Mutating a minibinder against a Rugosimonospora extradiol dioxygenase

The target was an extradiol dioxygenase sequence from Rugosimonospora: MVDLKLYGIRLRVNEPGRPFRFYRDAMGLTSRAGREDEEFALFVDSEGTGVELVSHREDRQDAAQGRPADHTTLIFDTTNVHDKLSALREWGAEVVDEPTDIVPLGVRIARLRDPAGNLIELRQKLT

The starting design was a 70-residue minibinder: SPFANIGERYKTPEEALANIENVVDAYKKFGLSYDQGLFLKYAVIYLKKQLKDSSASVRKKAAELLKQIQ

Backbone model:
Amino acid sequence: MVDLKLYGIRLRVNEPGRPFRFYRDAMGLTSRAGREDEEFALFVDSEGTGVELVSHREDRQDAAQGRPADHTTLIFDTTNVHDKLSALREWGAEVVDEPTDIVPLGVRIARLRDPAGNLIELRQKLT
Amino acid sequence: SPFANIGERYKTPEEALANIENVVDAYKKFGLSYDQGLFLKYAVIYLKKQLKDSSASVRKKAAELLKQIQ
Repeated sequence: MVDLKLYGIRLRVNEPGRPFRFYRDAMGLTSRAGREDEEFALFVDSEGTGVELVSHREDRQDAAQGRPADHTTLIFDTTNVHDKLSALREWGAEVVDEPTDIVPLGVRIARLRDPAGNLIELRQKLT
Repeated sequence: SPFANIGERYKTPEEALANIENVVDAYKKFGLSYDQGLFLKYAVIYLKKQLKDSSASVRKKAAELLKQIQ
């Protein structure tokens, strides 16, 4: 049984307006939340797959620690972040952030890199 | 929005501030996501109101959190 659902991707952007208008007007995605003057937005395609746009200080913090900023994150929903992360670690995934609960948002998040170095976020809804 | 009513979501300002801090800590660890950004947008509005709370500890904590978000 596949225990992963691709939620979508998160794109780091350097400014709110121009990237927002690109995805809304040129790509034709539906804006589900956020406005063109905000630091975050959520678009969806015709199947409901998400494209998040974010611009924030996190990239600066990563650079200050010597970690390269990741511009694209693949985001998957799973029913059990701990089990999935354990399985992926046996396949050589590099764990970036161990599972952490963000109670006000009702989620458990972990981050890892695939063997090619791409950033992946695993999300579990807390019940 | 599920995050629009932070003042109604928690029983006390102390509880609200603790939950806001949890999201701020997650922001420092993972960076901004849509859900974090949306929550923090409403948190800033709430925190600014708490700068006038009768409790000195609430006022101080609210100011500290605002510095970390802004």

The site lay mostly on strands of the target. On one side, Asp97, Thr100, Ile102 and Arg111 met the end of the binder's first helix, with Pro104 and Leu105 offering a nonpolar ridge nearby. On the other, the target's Ala33, Phe40, Leu42 and Glu52 met the second helix, and its Arg57 reached the third. The structures were computed, so every effect on binding is a prediction rather than a measurement.

Round 1 combined F3H, in the binder's opening loop, with N19W in its first helix. Phe3 had rested on the target's Leu105, and Asn19 on its Pro104. Under these mutations, predicted affinity fell sharply. The variant could not be placed reliably, so no contacts explained the loss.

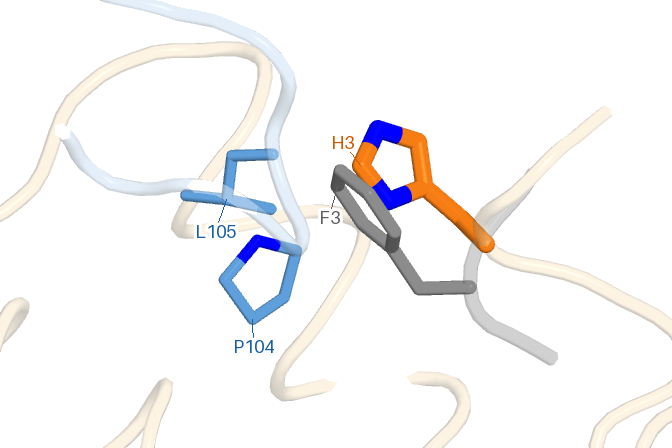
F3H near the target's Pro104 and Leu105, with the old side chain gray, the new one orange and target residues blue. Each close-up shows one of several predicted models, with close polar atoms joined by dashes; the text follows the consensus of the predictions, so the two can differ.

Round 2 made K29N in the first helix, where the lysine had hydrogen-bonded to the target's Thr100. What this did to modelled binding was weaken it. Asn29 found no lasting partner, and the binder's Phe30 slid from the target's Asp97 and Thr100 toward Val96 and Leu119, losing its bond to Arg111. The longer lysine may have helped seat its neighbour.

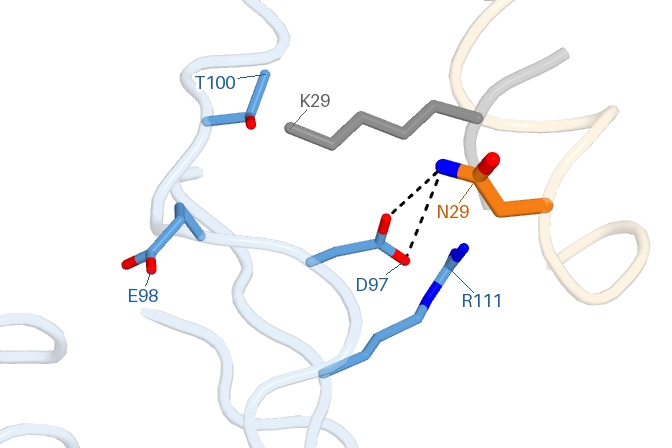
K29N with the target's Asp97, Glu98, Thr100 and Arg111.

Round 3 tried S57E, at a third-helix serine with no regular target contact. The change seemed to do little to predicted binding, and the start remained the running best. Glu57 also stayed clear of the target, probably why the added charge mattered so little.

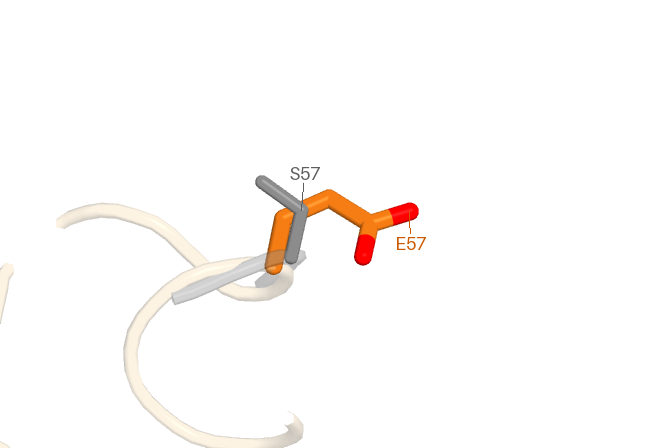
S57E, with no target residue close enough to draw.

Round 4 paired F30R with Q70E. The binder's Phe30 had lain against the target's Asp97, Thr100, Ile102 and Arg111, while its terminal Gln70 grazed Arg57. With these mutations, the binder's computed hold loosened greatly, and no dependable pose emerged. Putting a positive charge beside the target's Arg111 was a plausible cause, though not tested alone.

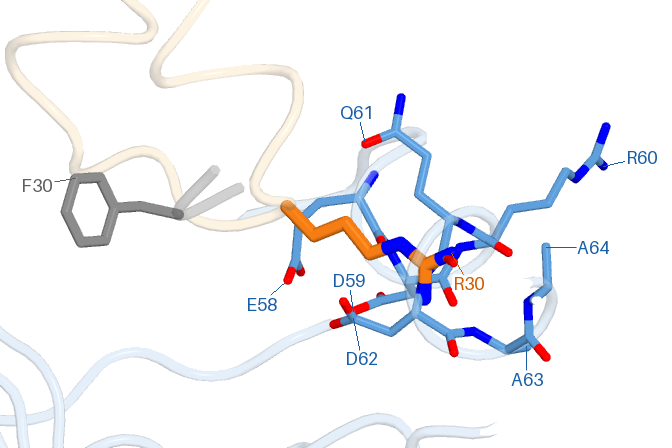
F30R, laid onto the earlier design's pose, with the target's Glu58 through Ala64.

Round 5 made Y34F in the second helix. The tyrosine had touched the target's Ala33, Phe40, Ala41, Leu42 and Glu52, with a hydrogen bond from its backbone to Glu52. In the model, Y34F appeared to leave the binder better at binding, and it became the running best. Phe34 kept all those contacts, and the binder's Val23 gained the target's Leu105. This largely nonpolar patch may have favored a ring with no hydroxyl to strip of water.

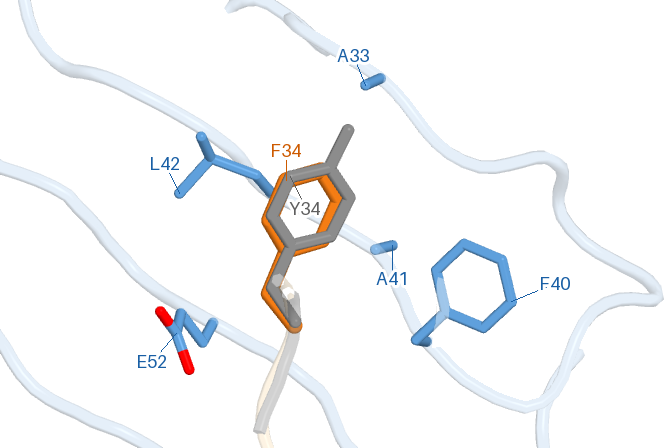
Y34F with the target's Ala33, Phe40, Ala41, Leu42 and Glu52.

Round 6 added D35W, in the second helix, and Q70Y. Asp35 had only brushed the target's Leu105 and Arg123, and Gln70 its Arg57. This variant, then, was predicted to bind worse than the running best. Trp35 hydrogen-bonded to the target's Tyr7, but Tyr70 had no stable partner, and contacts elsewhere with the target's Pro104, Leu105 and Arg57 were lost, perhaps outweighing the gain.

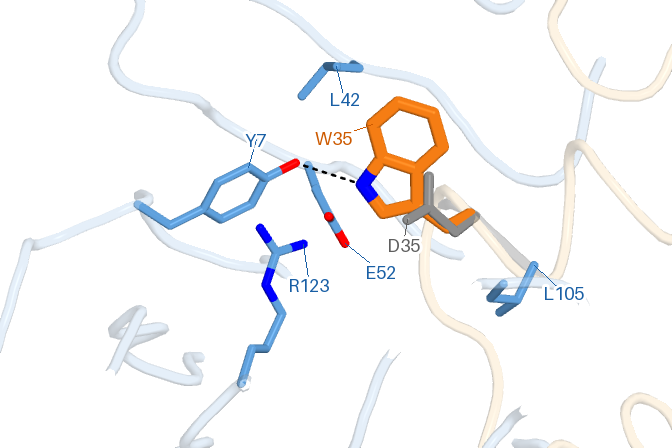
D35W with the target's Tyr7, Leu42, Glu52, Leu105 and Arg123.

Round 7 combined G31A, in the loop after the first helix, with I69T in the third. Gly31 had made no persistent contact, while the backbone of Ile69 bonded to the target's Arg57. Under this pair, expected affinity dropped steeply, with no trustworthy placement. The turn may have needed glycine's flexibility, but the two effects could not be separated.

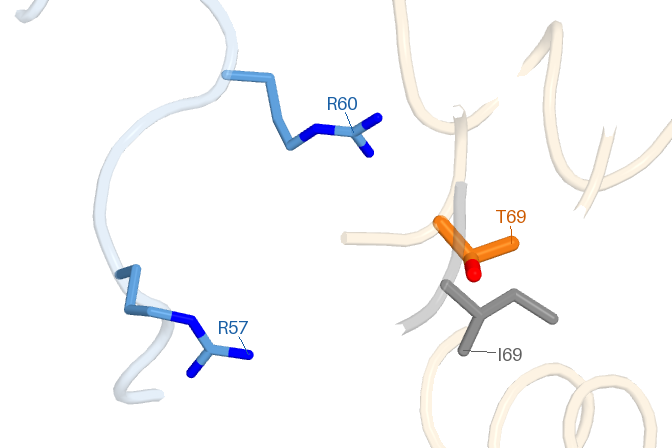
I69T with the target's Arg57 and Arg60.

Round 8 tried N19Y and G37L. Asn19 had leaned on the target's Pro104, and Gly37, in the second helix, had skimmed its Phe40. The effect on predicted binding was to weaken it severely. Both mutations added bulk, but without a settled pose the cause stayed unclear.

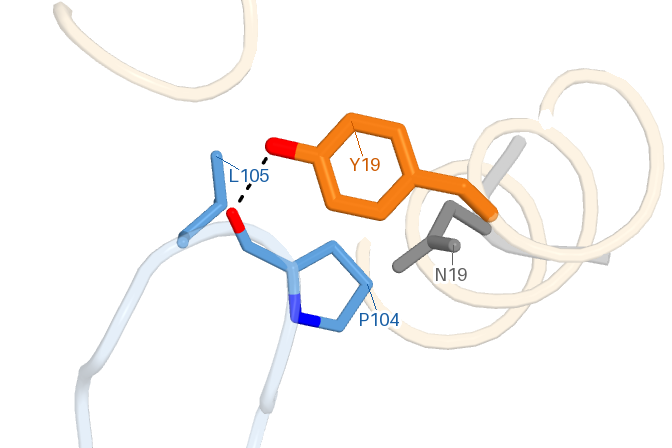
N19Y with the target's Pro104 and Leu105.

Round 9 made F30W and Q36D. Phe30 had occupied its usual target patch, now including Ile109, and second-helix Gln36 had lightly touched the target's Ile102 and Leu105. The changes seemed to hurt modelled binding badly. Trp30 traded the target's Ile102 for Ala110, Asp36 pressed on its Leu105, and the binder's Phe34 lost its backbone bond. An oversized ring or a charge against leucine could each have contributed.

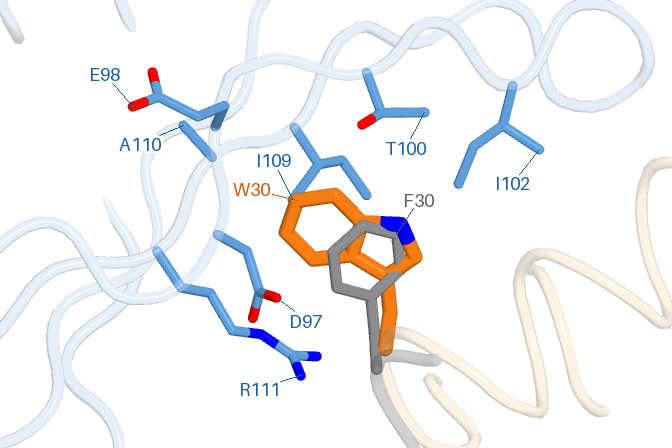
F30W with the target's Asp97, Thr100, Ile102, Ile109, Ala110 and Arg111.

Round 10 brought F30A and F34L, replacing the rings that had covered the target's Ile102 and Phe40 patches. With both mutations, the predicted grip loosened drastically, and the binder found no convincing position. Alanine probably left much of the first patch bare, though leucine's share was unknown.

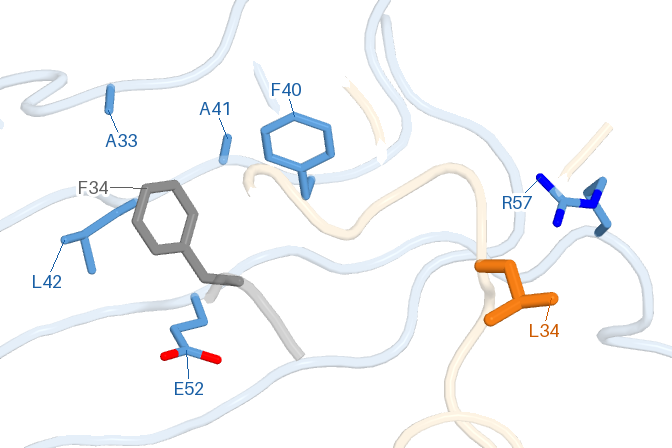
F34L, laid onto the earlier design's pose, with the target's Ala33, Phe40, Leu42 and Glu52.

Round 11 made I69N, at the residue whose backbone had bonded to the target's Arg57. In the model, this appeared to leave the binder worse at binding. Asn69 only grazed that arginine. Isoleucine, more at home in a helix, may have held the backbone in position for the bond.

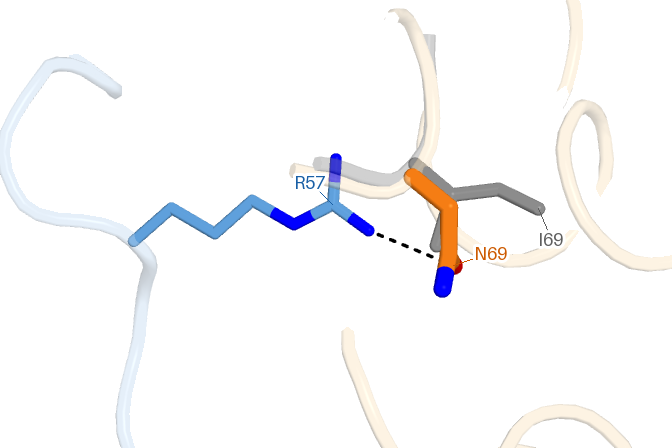
I69N with the target's Arg57.

Round 12 paired F30L with L32F. Phe30 had spanned the target's patch around Ile102, and the loop residue Leu32 had touched its Glu39 and Val54. The verdict on this variant was far worse predicted binding. Leu30 kept its backbone bond but no longer lay against the target's Ile109 or Arg111. Phe32 met the target's Phe40 and Val54 and bonded to Arg111, while the binder's Phe34 lost its bond to Glu52. A ring in the loop apparently could not replace one at position 30.

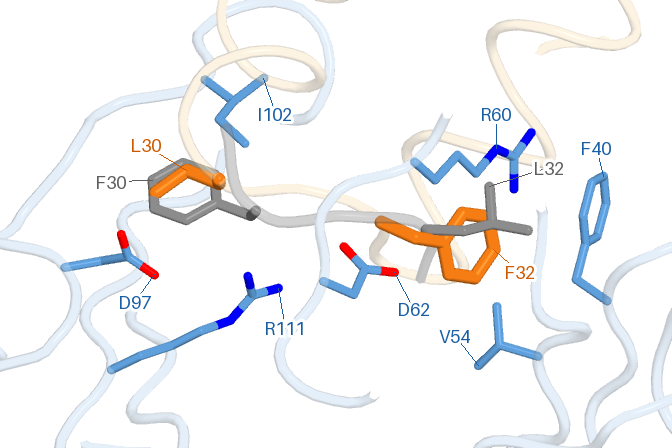
F30L and L32F with the target's Phe40, Val54, Asp97, Ile102 and Arg111.

Round 13 tried F34Y and G37N. Phe34 had filled the patch around the target's Phe40, which Gly37 just reached. Under these mutations, computed affinity went down. Tyr34 retained only the target's Ala33 and Phe40, and Asn37 settled on Phe40 as the binder's Leu38 and Lys41 left it. Since tyrosine had fitted more fully at the start, Asn37 may have helped unseat the helix.

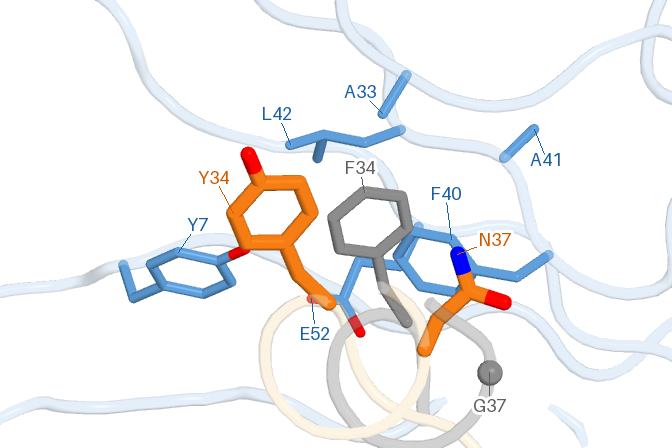
F34Y and G37N with the target's Ala33, Phe40, Leu42 and Glu52.

Round 14 combined V23G and G37Y. Val23, in the first helix, had rested on the target's Pro104 and Leu105, while Gly37 hardly touched its Phe40. What the pair did to predicted binding was strengthen it, and both joined Y34F in the running best. The pose shifted, with Tyr37 lying against the target's Gly34, Glu38 and Phe40 and hydrogen-bonding to Glu38. The binder's Leu32 gained a backbone bond to the target's Arg10, while Gly23 only brushed Pro104 and the binder's Arg9 let go of it. The tyrosine looked the likelier contributor, but removing valine may have allowed the shift.

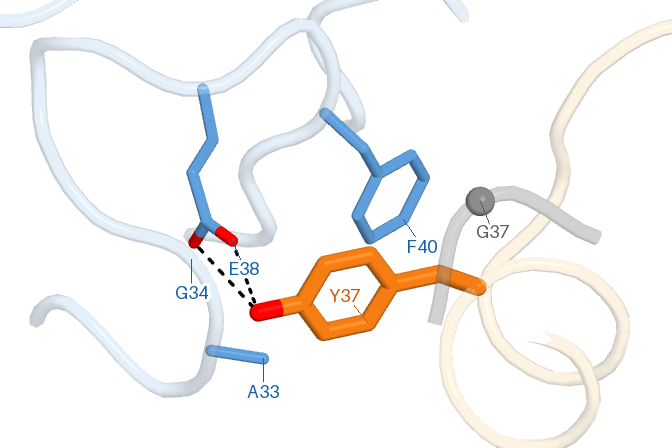
G37Y with the target's Ala33, Gly34, Glu38 and Phe40.

Round 15 made F34Y and Y37Q. Phe34 had contacted the target's Ala33, Phe40 and Leu42, and Tyr37 its Gly34, Glu38 and Phe40. The changes seemed to do great harm to computed binding, leaving no reliable pose. Restoring a hydroxyl at one position may have compounded losing a ring at the other.

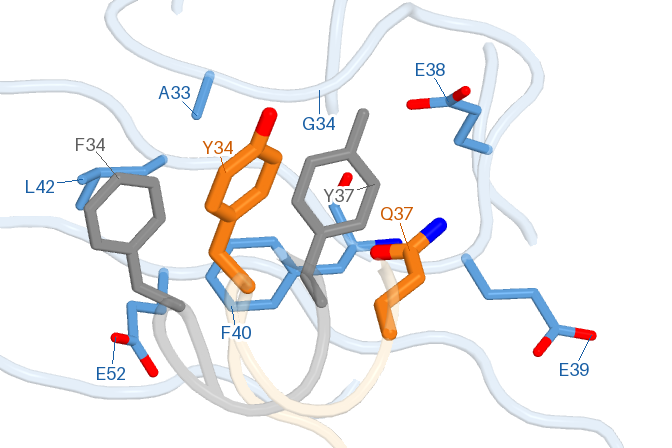
F34Y and Y37Q with the target's Ala33, Gly34, Glu38, Phe40 and Leu42.

Round 16 paired A26E with F30W, at first-helix positions that both touched the target's Ile102. With these mutations, the modelled hold became much looser. Both new residues kept the old contacts, the binder's Asp35 gained a salt bridge to the target's Arg123, and Leu32 lost its bond to the target's Arg10. The contacts did not explain so large a drop, though a carboxylate against isoleucine or a crowded tryptophan might.

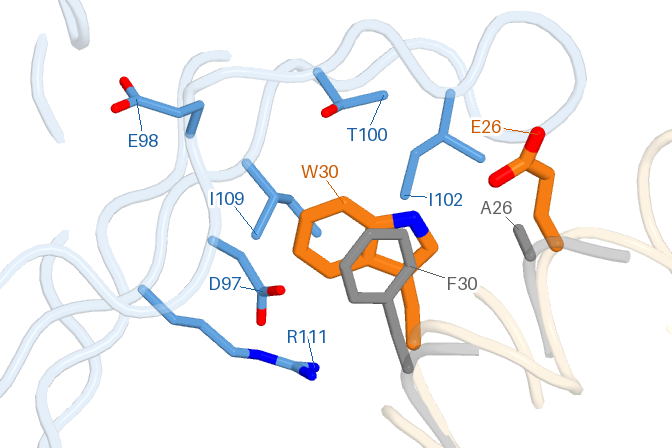
F30W and A26E with the target's Asp97, Thr100, Ile102, Ile109 and Arg111.

Round 17 introduced N22M in the first helix and Q36M in the second. Asn22 had lain against the target's Pro104, and Gln36 against its Leu105. In the model, the pair appeared to leave the binder better at binding, and both were carried into the running best. The methionines kept the same partners. Flexible, greasy side chains probably suited this nonpolar ridge better than amides, although neither could be credited alone.

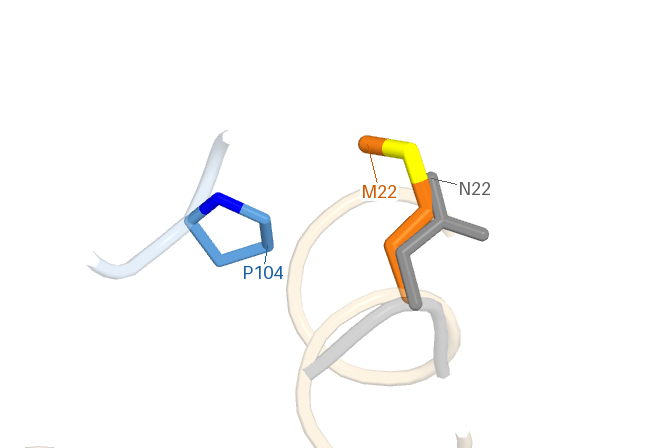
N22M with the target's Pro104.

Round 18 made F34I, where the ring had touched the target's Ala33, Phe40 and Leu42. As for this variant, it was predicted to bind about the same, and it was not kept. Ile34 lost the target's Ala33 but retained Phe40, Leu42 and the backbone bond to Glu52, and the binder's Asp35 paired with the target's Arg123. Nonpolar character seemed to matter more here than aromaticity.

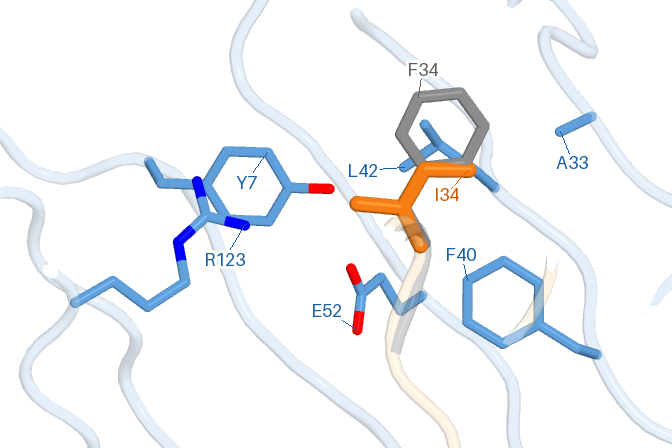
F34I with the target's Ala33, Phe40, Leu42, Glu52 and Arg123.

The overall best came from round 17, carried N22M, V23G, Y34F, Q36M and G37Y, and was predicted to bind far better than the start: SPFANIGERYKTPEEALANIEMGVDAYKKFGLSFDMYLFLKYAVIYLKKQLKDSSASVRKKAAELLKQIQ

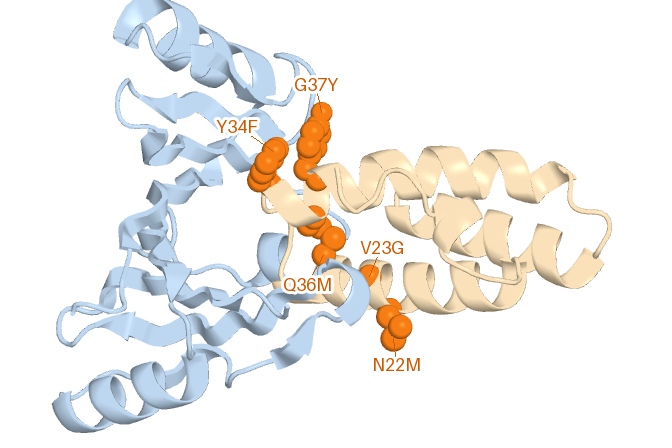
The final complex, with the target pale blue, the binder pale orange and side chains that differ from the start as orange spheres.

The predictions favored a binder with phenylalanine at position 30, spread over the target's Asp97, Thr100, Ile102, Ile109 and Arg111. Every replacement there fared far worse, though each came with a second mutation. At binder position 34 they favored phenylalanine or isoleucine against the target's Phe40 and Leu42. At 37 they favored tyrosine, reaching the target's Glu38 and Phe40, at least alongside glycine at 23. Methionines at 22 and 36 suited the target's Pro104 and Leu105, a ridge also covered by the binder's Phe3, Asn19 and Phe39.

Around this packing, the backbones of binder residues 30, 32, 34 and 69 bonded to the target's Arg111, Arg10, Glu52 and Arg57 respectively. The predictions argued against tyrosine at binder position 34 and asparagine at 29 or 69. More tentatively, since the evidence came from paired mutations, they also disfavored acidic side chains at 26 or 36 and large rings at 19.